Side chain changes in a minibinder against a SUKH-4 immunity protein

The surface covered on this SUKH-4 immunity protein from Micromonospora is built from helices, strands and loops. A tryptophan, a histidine and several valines and methionines offer places to pack, with acidic side chains around them. All the structures and binding outcomes here are computed predictions, not measurements.

The target sequence is MPDVVRYSESDLRRIFGENVPPGAAELLGVELPREADVFFEAYPAERVGLLAEFPGRLAVGRAWHGVCEVHIDLSDGSLWSVVAADGGSAEVVFMNSDIKRFAIFLRRVHGMAVLAEMEEGPRYHERAEAVRRELAQVDEAATRAGAWWAGIIEEMVAMV

The starting binder, 68 residues long, is HRKTAEEIIDDLKEKFEDFKALGITEKDVRFLLRAPLPGGKYVYFLKLKTGDLVIVTDEDENVLKWIL

Here is the predicted structure of the unmutated complex.
Amino acid sequence: MPDVVRYSESDLRRIFGENVPPGAAELLGVELPREADVFFEAYPAERVGLLAEFPGRLAVGRAWHGVCEVHIDLSDGSLWSVVAADGGSAEVVFMNSDIKRFAIFLRRVHGMAVLAEMEEGPRYHERAEAVRRELAQVDEAATRAGAWWAGIIEEMVAMV
Amino acid sequence: HRKTAEEIIDDLKEKFEDFKALGITEKDVRFLLRAPLPGGKYVYFLKLKTGDLVIVTDEDENVLKWIL
């Protein structure tokens, strides 16, 4: 499986020195898809670094071809989407409870996008509903109204 | 009530002169997805035979920016 990004202990030492925050330790042993269609592009591990504008955050990639940046909250490992707002401030939206659950969502939602292109009307809707139920079991908070994935999943399930 | 891909394309053509000039119809779109953004904005993803298009709109669906 060559199309993944992995983080080594040396990557974490480069970024954090000797004191790796709890939220970053979960990166060890995770495989992020390098790309999941429009939903995510992972930064190469060597390009991942701390952000002056967002203390306590680690930017790991981007979504919607750069409309959103994807951050890990270093205090608890949760994932957040960051979008620039008018006036120079930023809007943040909860994505997932942790990086491993985020990777699962990426794989399943990417798979649904592929299925939607191949398209079999009623069978697509049945499969999309099954994926929605599975994802709610994986990370229910990520599927609640207002979470980043909720609108995407709702739109994918409702595709005609 | 959800808009169809055709309705979304027609709305974009009405509101976005550069999009209208592309001459895209629903037949050209392999996959279309809309999702909410903070502040009442929306992001639209259109996977075309010729490439991807991402469009960001405000709450009234006026185009704020796009990425081809």

The binder presents mostly strands. From the first, F31 lies against target A113, A116 and M159, while L33 reaches target F39, W64, E155, M156 and M159. Binder A35, V43 and F45 gather around target W64, and binder V54 and I67 meet target H65. Binder R2, R30, R34 and K47 form salt bridges. Each candidate is made from the best design so far, called the parent.

Swap in L37->V and the binder is predicted to end up much weaker. On the first strand, the leucine only grazes target V67 and C68. The valine settles against target W64 and C68, but binder L33 leaves target M159 and binder K47 loses its salt bridge to target E117. Those losses may outweigh the local gain.

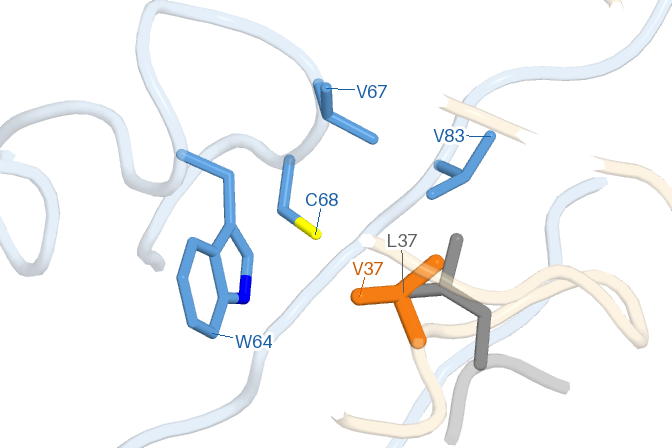
L37->V, with the old side chain in gray, the new one in orange, and target W64, V67, C68 and V83 in blue. Each close-up shows one of several predicted models, with close polar atoms joined by dashes; only those that persist from model to model count as bonds in the text.

Against the parent, V54->Y is predicted to make a far poorer binder. This third-strand valine rests on target H65. The candidate cannot be placed reliably on the target, so I can only infer that a tyrosine ring is too large for the space.

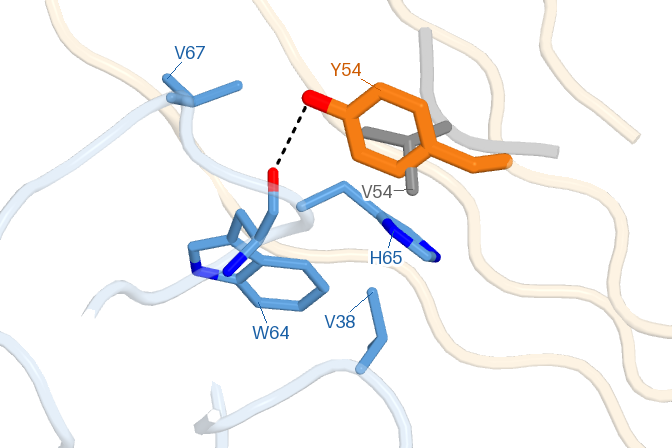
V54->Y beside target V38, W64, H65 and V67.

Following L33->N/R34->K, the binder is expected to bind much more weakly. These first-strand positions supply broad nonpolar packing and a salt bridge to target E155, and no trustworthy complex emerges once they change. Lysine keeps the charge, which makes the polar asparagine my main suspect, though the pair does not separate them.

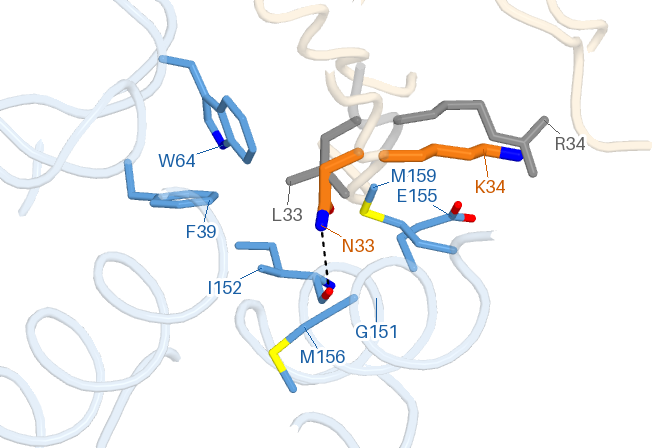
L33->N/R34->K among target F39, W64, E155, M156 and M159.

Swap in I55->V and the modelled binder ends up stronger, so this candidate becomes the parent. Neither side chain at this third-strand position keeps contact with the target. Elsewhere, binder L37, P38 and F45 gain packing on target V67, V83 and D37 respectively, while binder R2 and R30 lose salt bridges to target E154 and E117. The smaller residue may let the sheet seat differently.

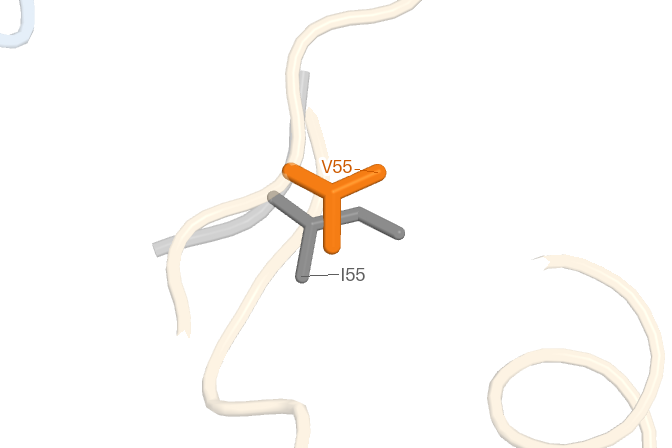
I55->V, with no target residue near enough to draw.

Against the new parent, K47->S is predicted to leave binding about the same, and it is not kept. The second-strand lysine pairs with target D37 and lies along target E117, whereas serine merely brushes the glutamate. That salt bridge appears dispensable here.

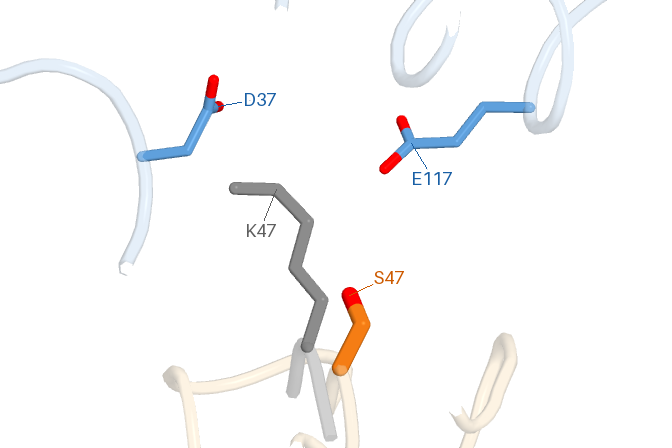
K47->S near target D37 and E117.

Following R2->Y/V43->R, computed binding is far weaker. In the parent, loop residue R2 pairs with target E155 and second-strand V43 sits on target W64. The candidate has no dependable bound arrangement. Removing the ion pair could be responsible, as could forcing a long, charged side chain into a valine's space.

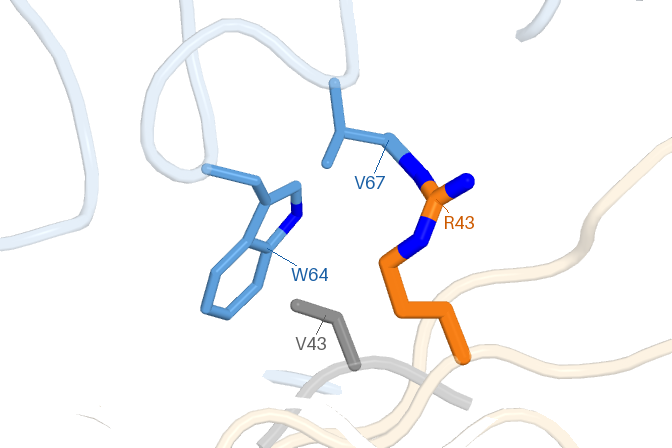
V43->R next to target W64 and V67.

Swap in D52->M and the prediction is a stronger binder, which becomes the parent. The third-strand aspartate puts its negative charge close to target D37. Methionine packs against that residue instead, keeping both the contact with target V38 and the backbone hydrogen bond to target H65. Relief of charge repulsion is the likely benefit.

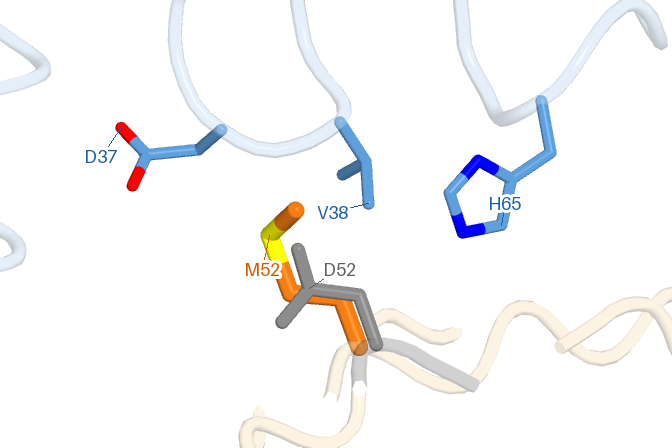
D52->M beside target D37, V38 and H65.

Against this parent, R2->K/A35->F is predicted to give a much poorer binder. The lysine preserves the salt bridge to target E155. On the first strand, alanine touches only target W64, while phenylalanine also reaches target W148, G151 and I152. However, binder L33, F45 and V54 each lose some packing, so the ring may be propping the surfaces apart, although its effect is not isolated.

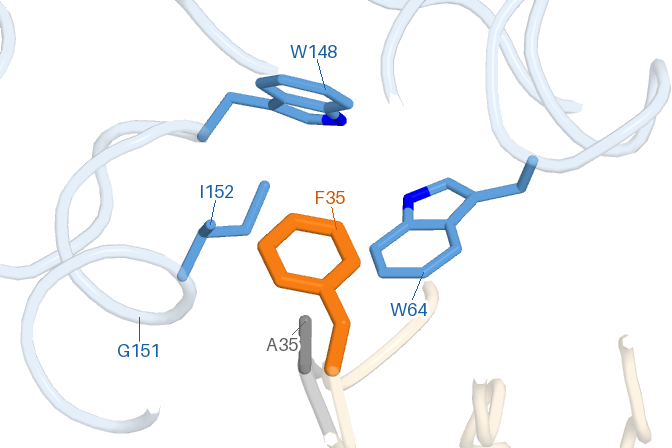
A35->F among target W64, W148, G151 and I152.

Following L32->F, the binder is expected to bind about as strongly as before, and the parent stays. This first-strand leucine just skims target E155 and M159, and phenylalanine skims only the methionine. Neither seems engaged enough to matter much.

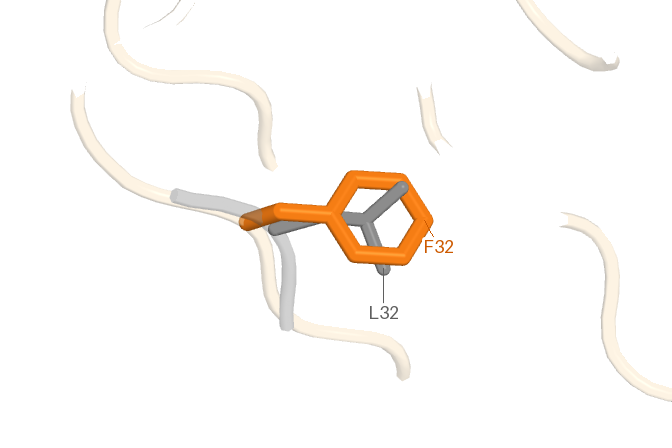
L32->F, with no target residue within drawing range.

Swap in P36->G and the binder comes out weaker in the prediction. The first-strand proline lightly touches target G151, and glycine has no lasting contact. With so little packing at stake locally, I suspect the cost comes from exchanging a constrained backbone for a flexible one.

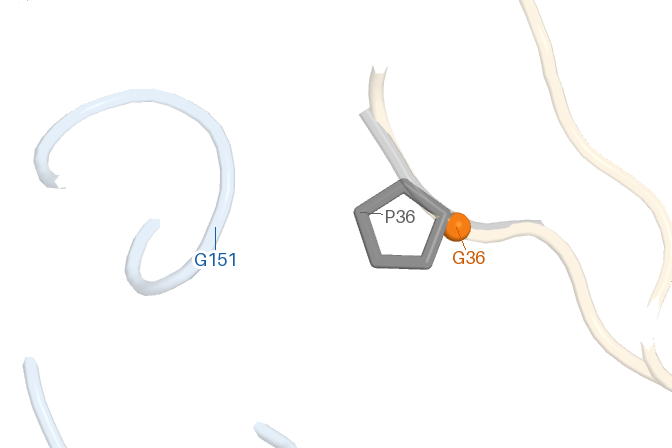
P36->G opposite target G151.

Against the parent, L33->A/V54->I is predicted to leave a far poorer binder. By now binder L33 lies on target I152, E155 and M159, and binder V54 on target V38, W64 and H65. The candidate's placement is too uncertain to read. Alanine could leave a hollow and isoleucine could crowd its site, and either would fit the earlier results at these positions.

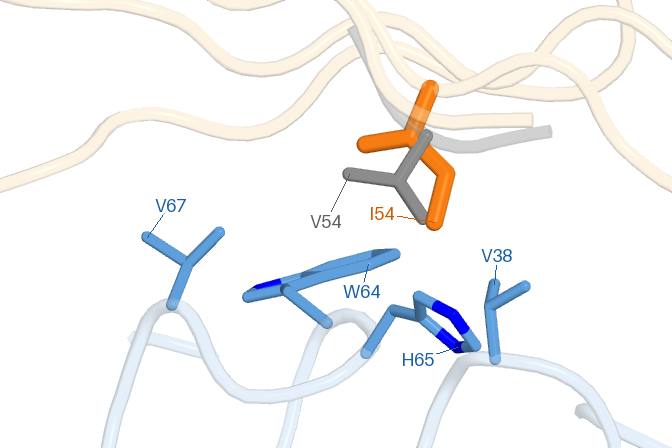
V54->I beside target V38, W64, H65 and V67.

Following A35->E, modelled binding is much weaker, and no reliable complex forms. The alanine's methyl group rests on target W64. A glutamate would probably bury a charge against that ring, with the like charge of target E155 nearby.

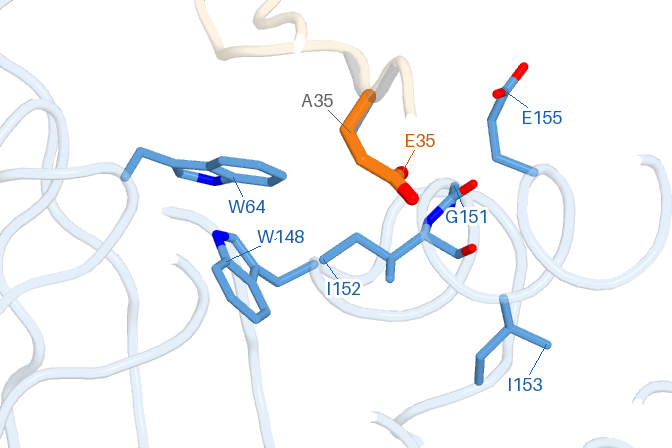
A35->E laid onto the parent's pose, with target W64, W148, G151, I152, I153 and E155.

Swap in K41->F and the predicted result is a much weaker binder. Neither residue at this second-strand position holds a contact with the target. Binder F45 and V54 lose target F39 and V38 respectively, and binder L33 gains target W64, but these shifts do not explain so large a drop.

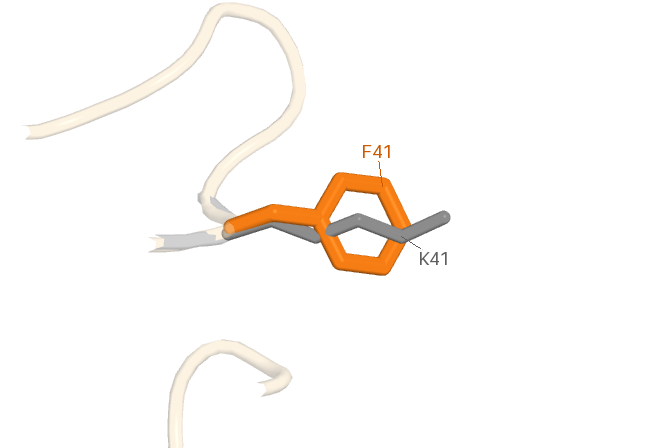
K41->F, with the parent laid onto the new pose and no target residue close enough to show.

Against the parent, D10->E/I67->V is predicted to make a poorer binder. Position 10, in the first helix, has no steady target contact in either form. On the fourth strand, the new valine still meets target H65, as the isoleucine does. It may cover the histidine less well, but the contacts do not settle which mutation is responsible.

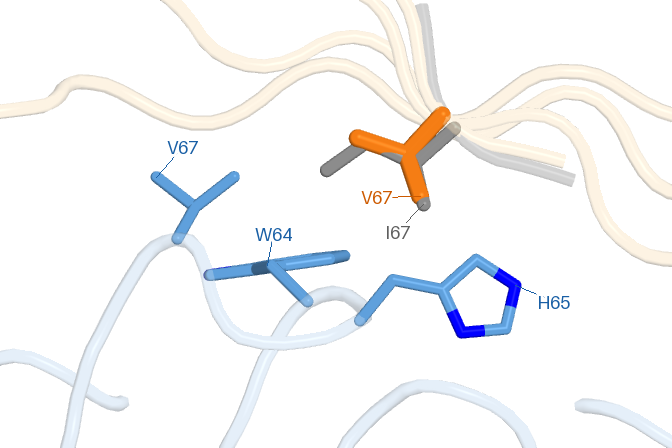
Binder I67->V near target W64, H65 and V67.

Following F31->Y, the binder is expected to bind more weakly. Both rings lie against target A116, E117 and M159, but tyrosine gives up target A113. Its hydroxyl may be awkward to accommodate on this helical patch, and a restored salt bridge from binder R30 to target E117 apparently does not compensate.

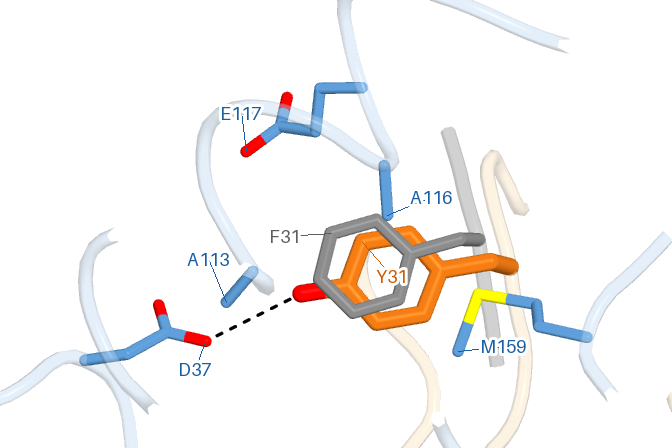
F31->Y with target D37, A113, A116, E117 and M159.

Swap in E6->K/M52->S and the binder is computed to be stronger, so both mutations pass into the parent. Serine replaces the methionine's packing with a hydrogen bond to target D37 and retains the backbone bond to target H65. Binder K47 also switches its salt bridge from target E117 to D37. Position 6, in the first helix, makes no stable target contact, though lysine could suit an acidic surface from a distance. Either mutation, or both, may account for the gain.

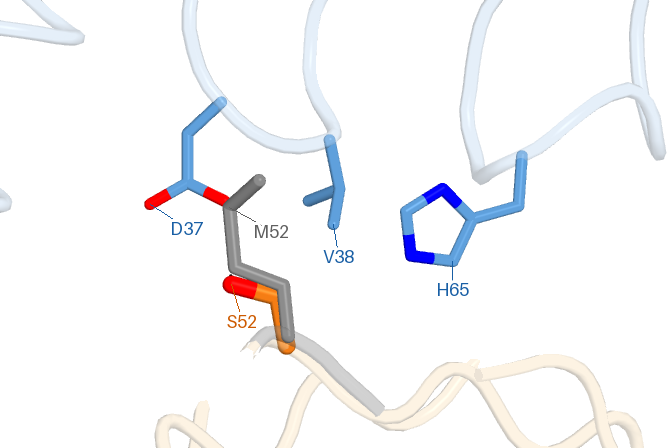
M52->S beside target D37, V38 and H65.

Against that parent, F45->W is predicted to leave binding essentially unchanged, and it is not carried forward. On the second strand, both rings contact target D37, V38, F39 and W64, and tryptophan adds target A113. Binder S52 loses its hydrogen bonds, however, which may cancel the extra packing.

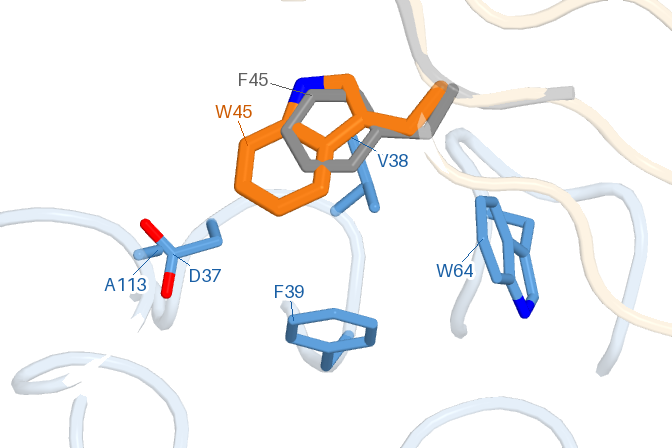
F45->W among target D37, V38, F39, W64 and A113.

Following H1->M, modelled binding is about as strong as before, so the parent stands. Neither residue at the binder's N terminus engages the target steadily, which is consistent with a neutral result.

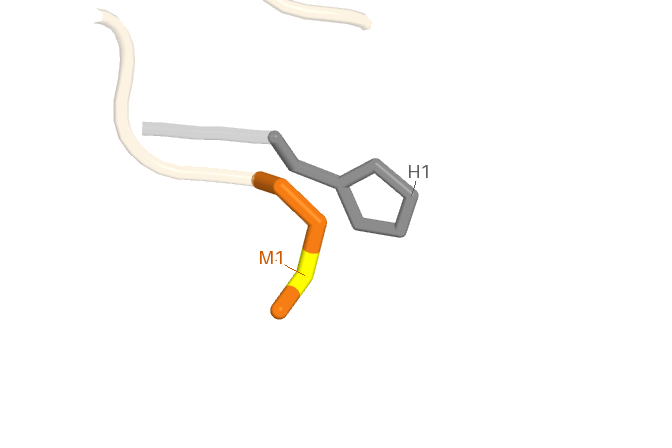
H1->M, with no target residue near enough to appear.

The best design overall carries E6->K/D52->S/I55->V relative to the start. It is predicted to bind far better than the starting binder, and its interface is modelled with confidence.

Its sequence is HRKTAKEIIDDLKEKFEDFKALGITEKDVRFLLRAPLPGGKYVYFLKLKTGSLVVVTDEDENVLKWIL

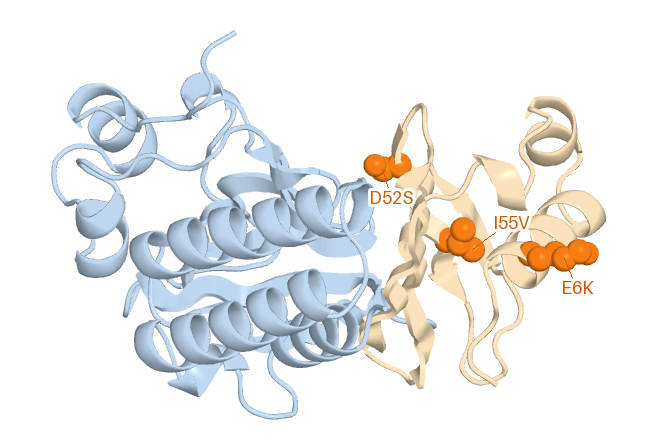
The whole final complex, with the target in pale blue, the binder in pale orange, and side chains that differ from the start as orange spheres.

For this target, the predictions favor a sheet with closely fitted nonpolar side chains. Against the target's helices, that means phenylalanine rather than tyrosine at binder position 31 and probably leucine at 33. Around target W64 and H65, they favor compact residues at binder 35, 43 and 54 and accept either phenylalanine or tryptophan at 45, although positions 33 and 43 change only in paired mutations. They also prefer to keep binder P36, L37 and K41, with valine at 55, even though these touch the target little or not at all.

Near target D37, the predictions favor an uncharged residue at binder 52, with a hydrogen-bonding serine in the best design. Basic residues complement target E117 and E155, though binder K47 can be given up at little predicted cost. The things to avoid are negative charge at binder 35 or 52, a large ring at 54 and probably at 35, and glycine at 36. Added packing at one position is no assurance of better predicted binding when other parts of the sheet lose their contacts.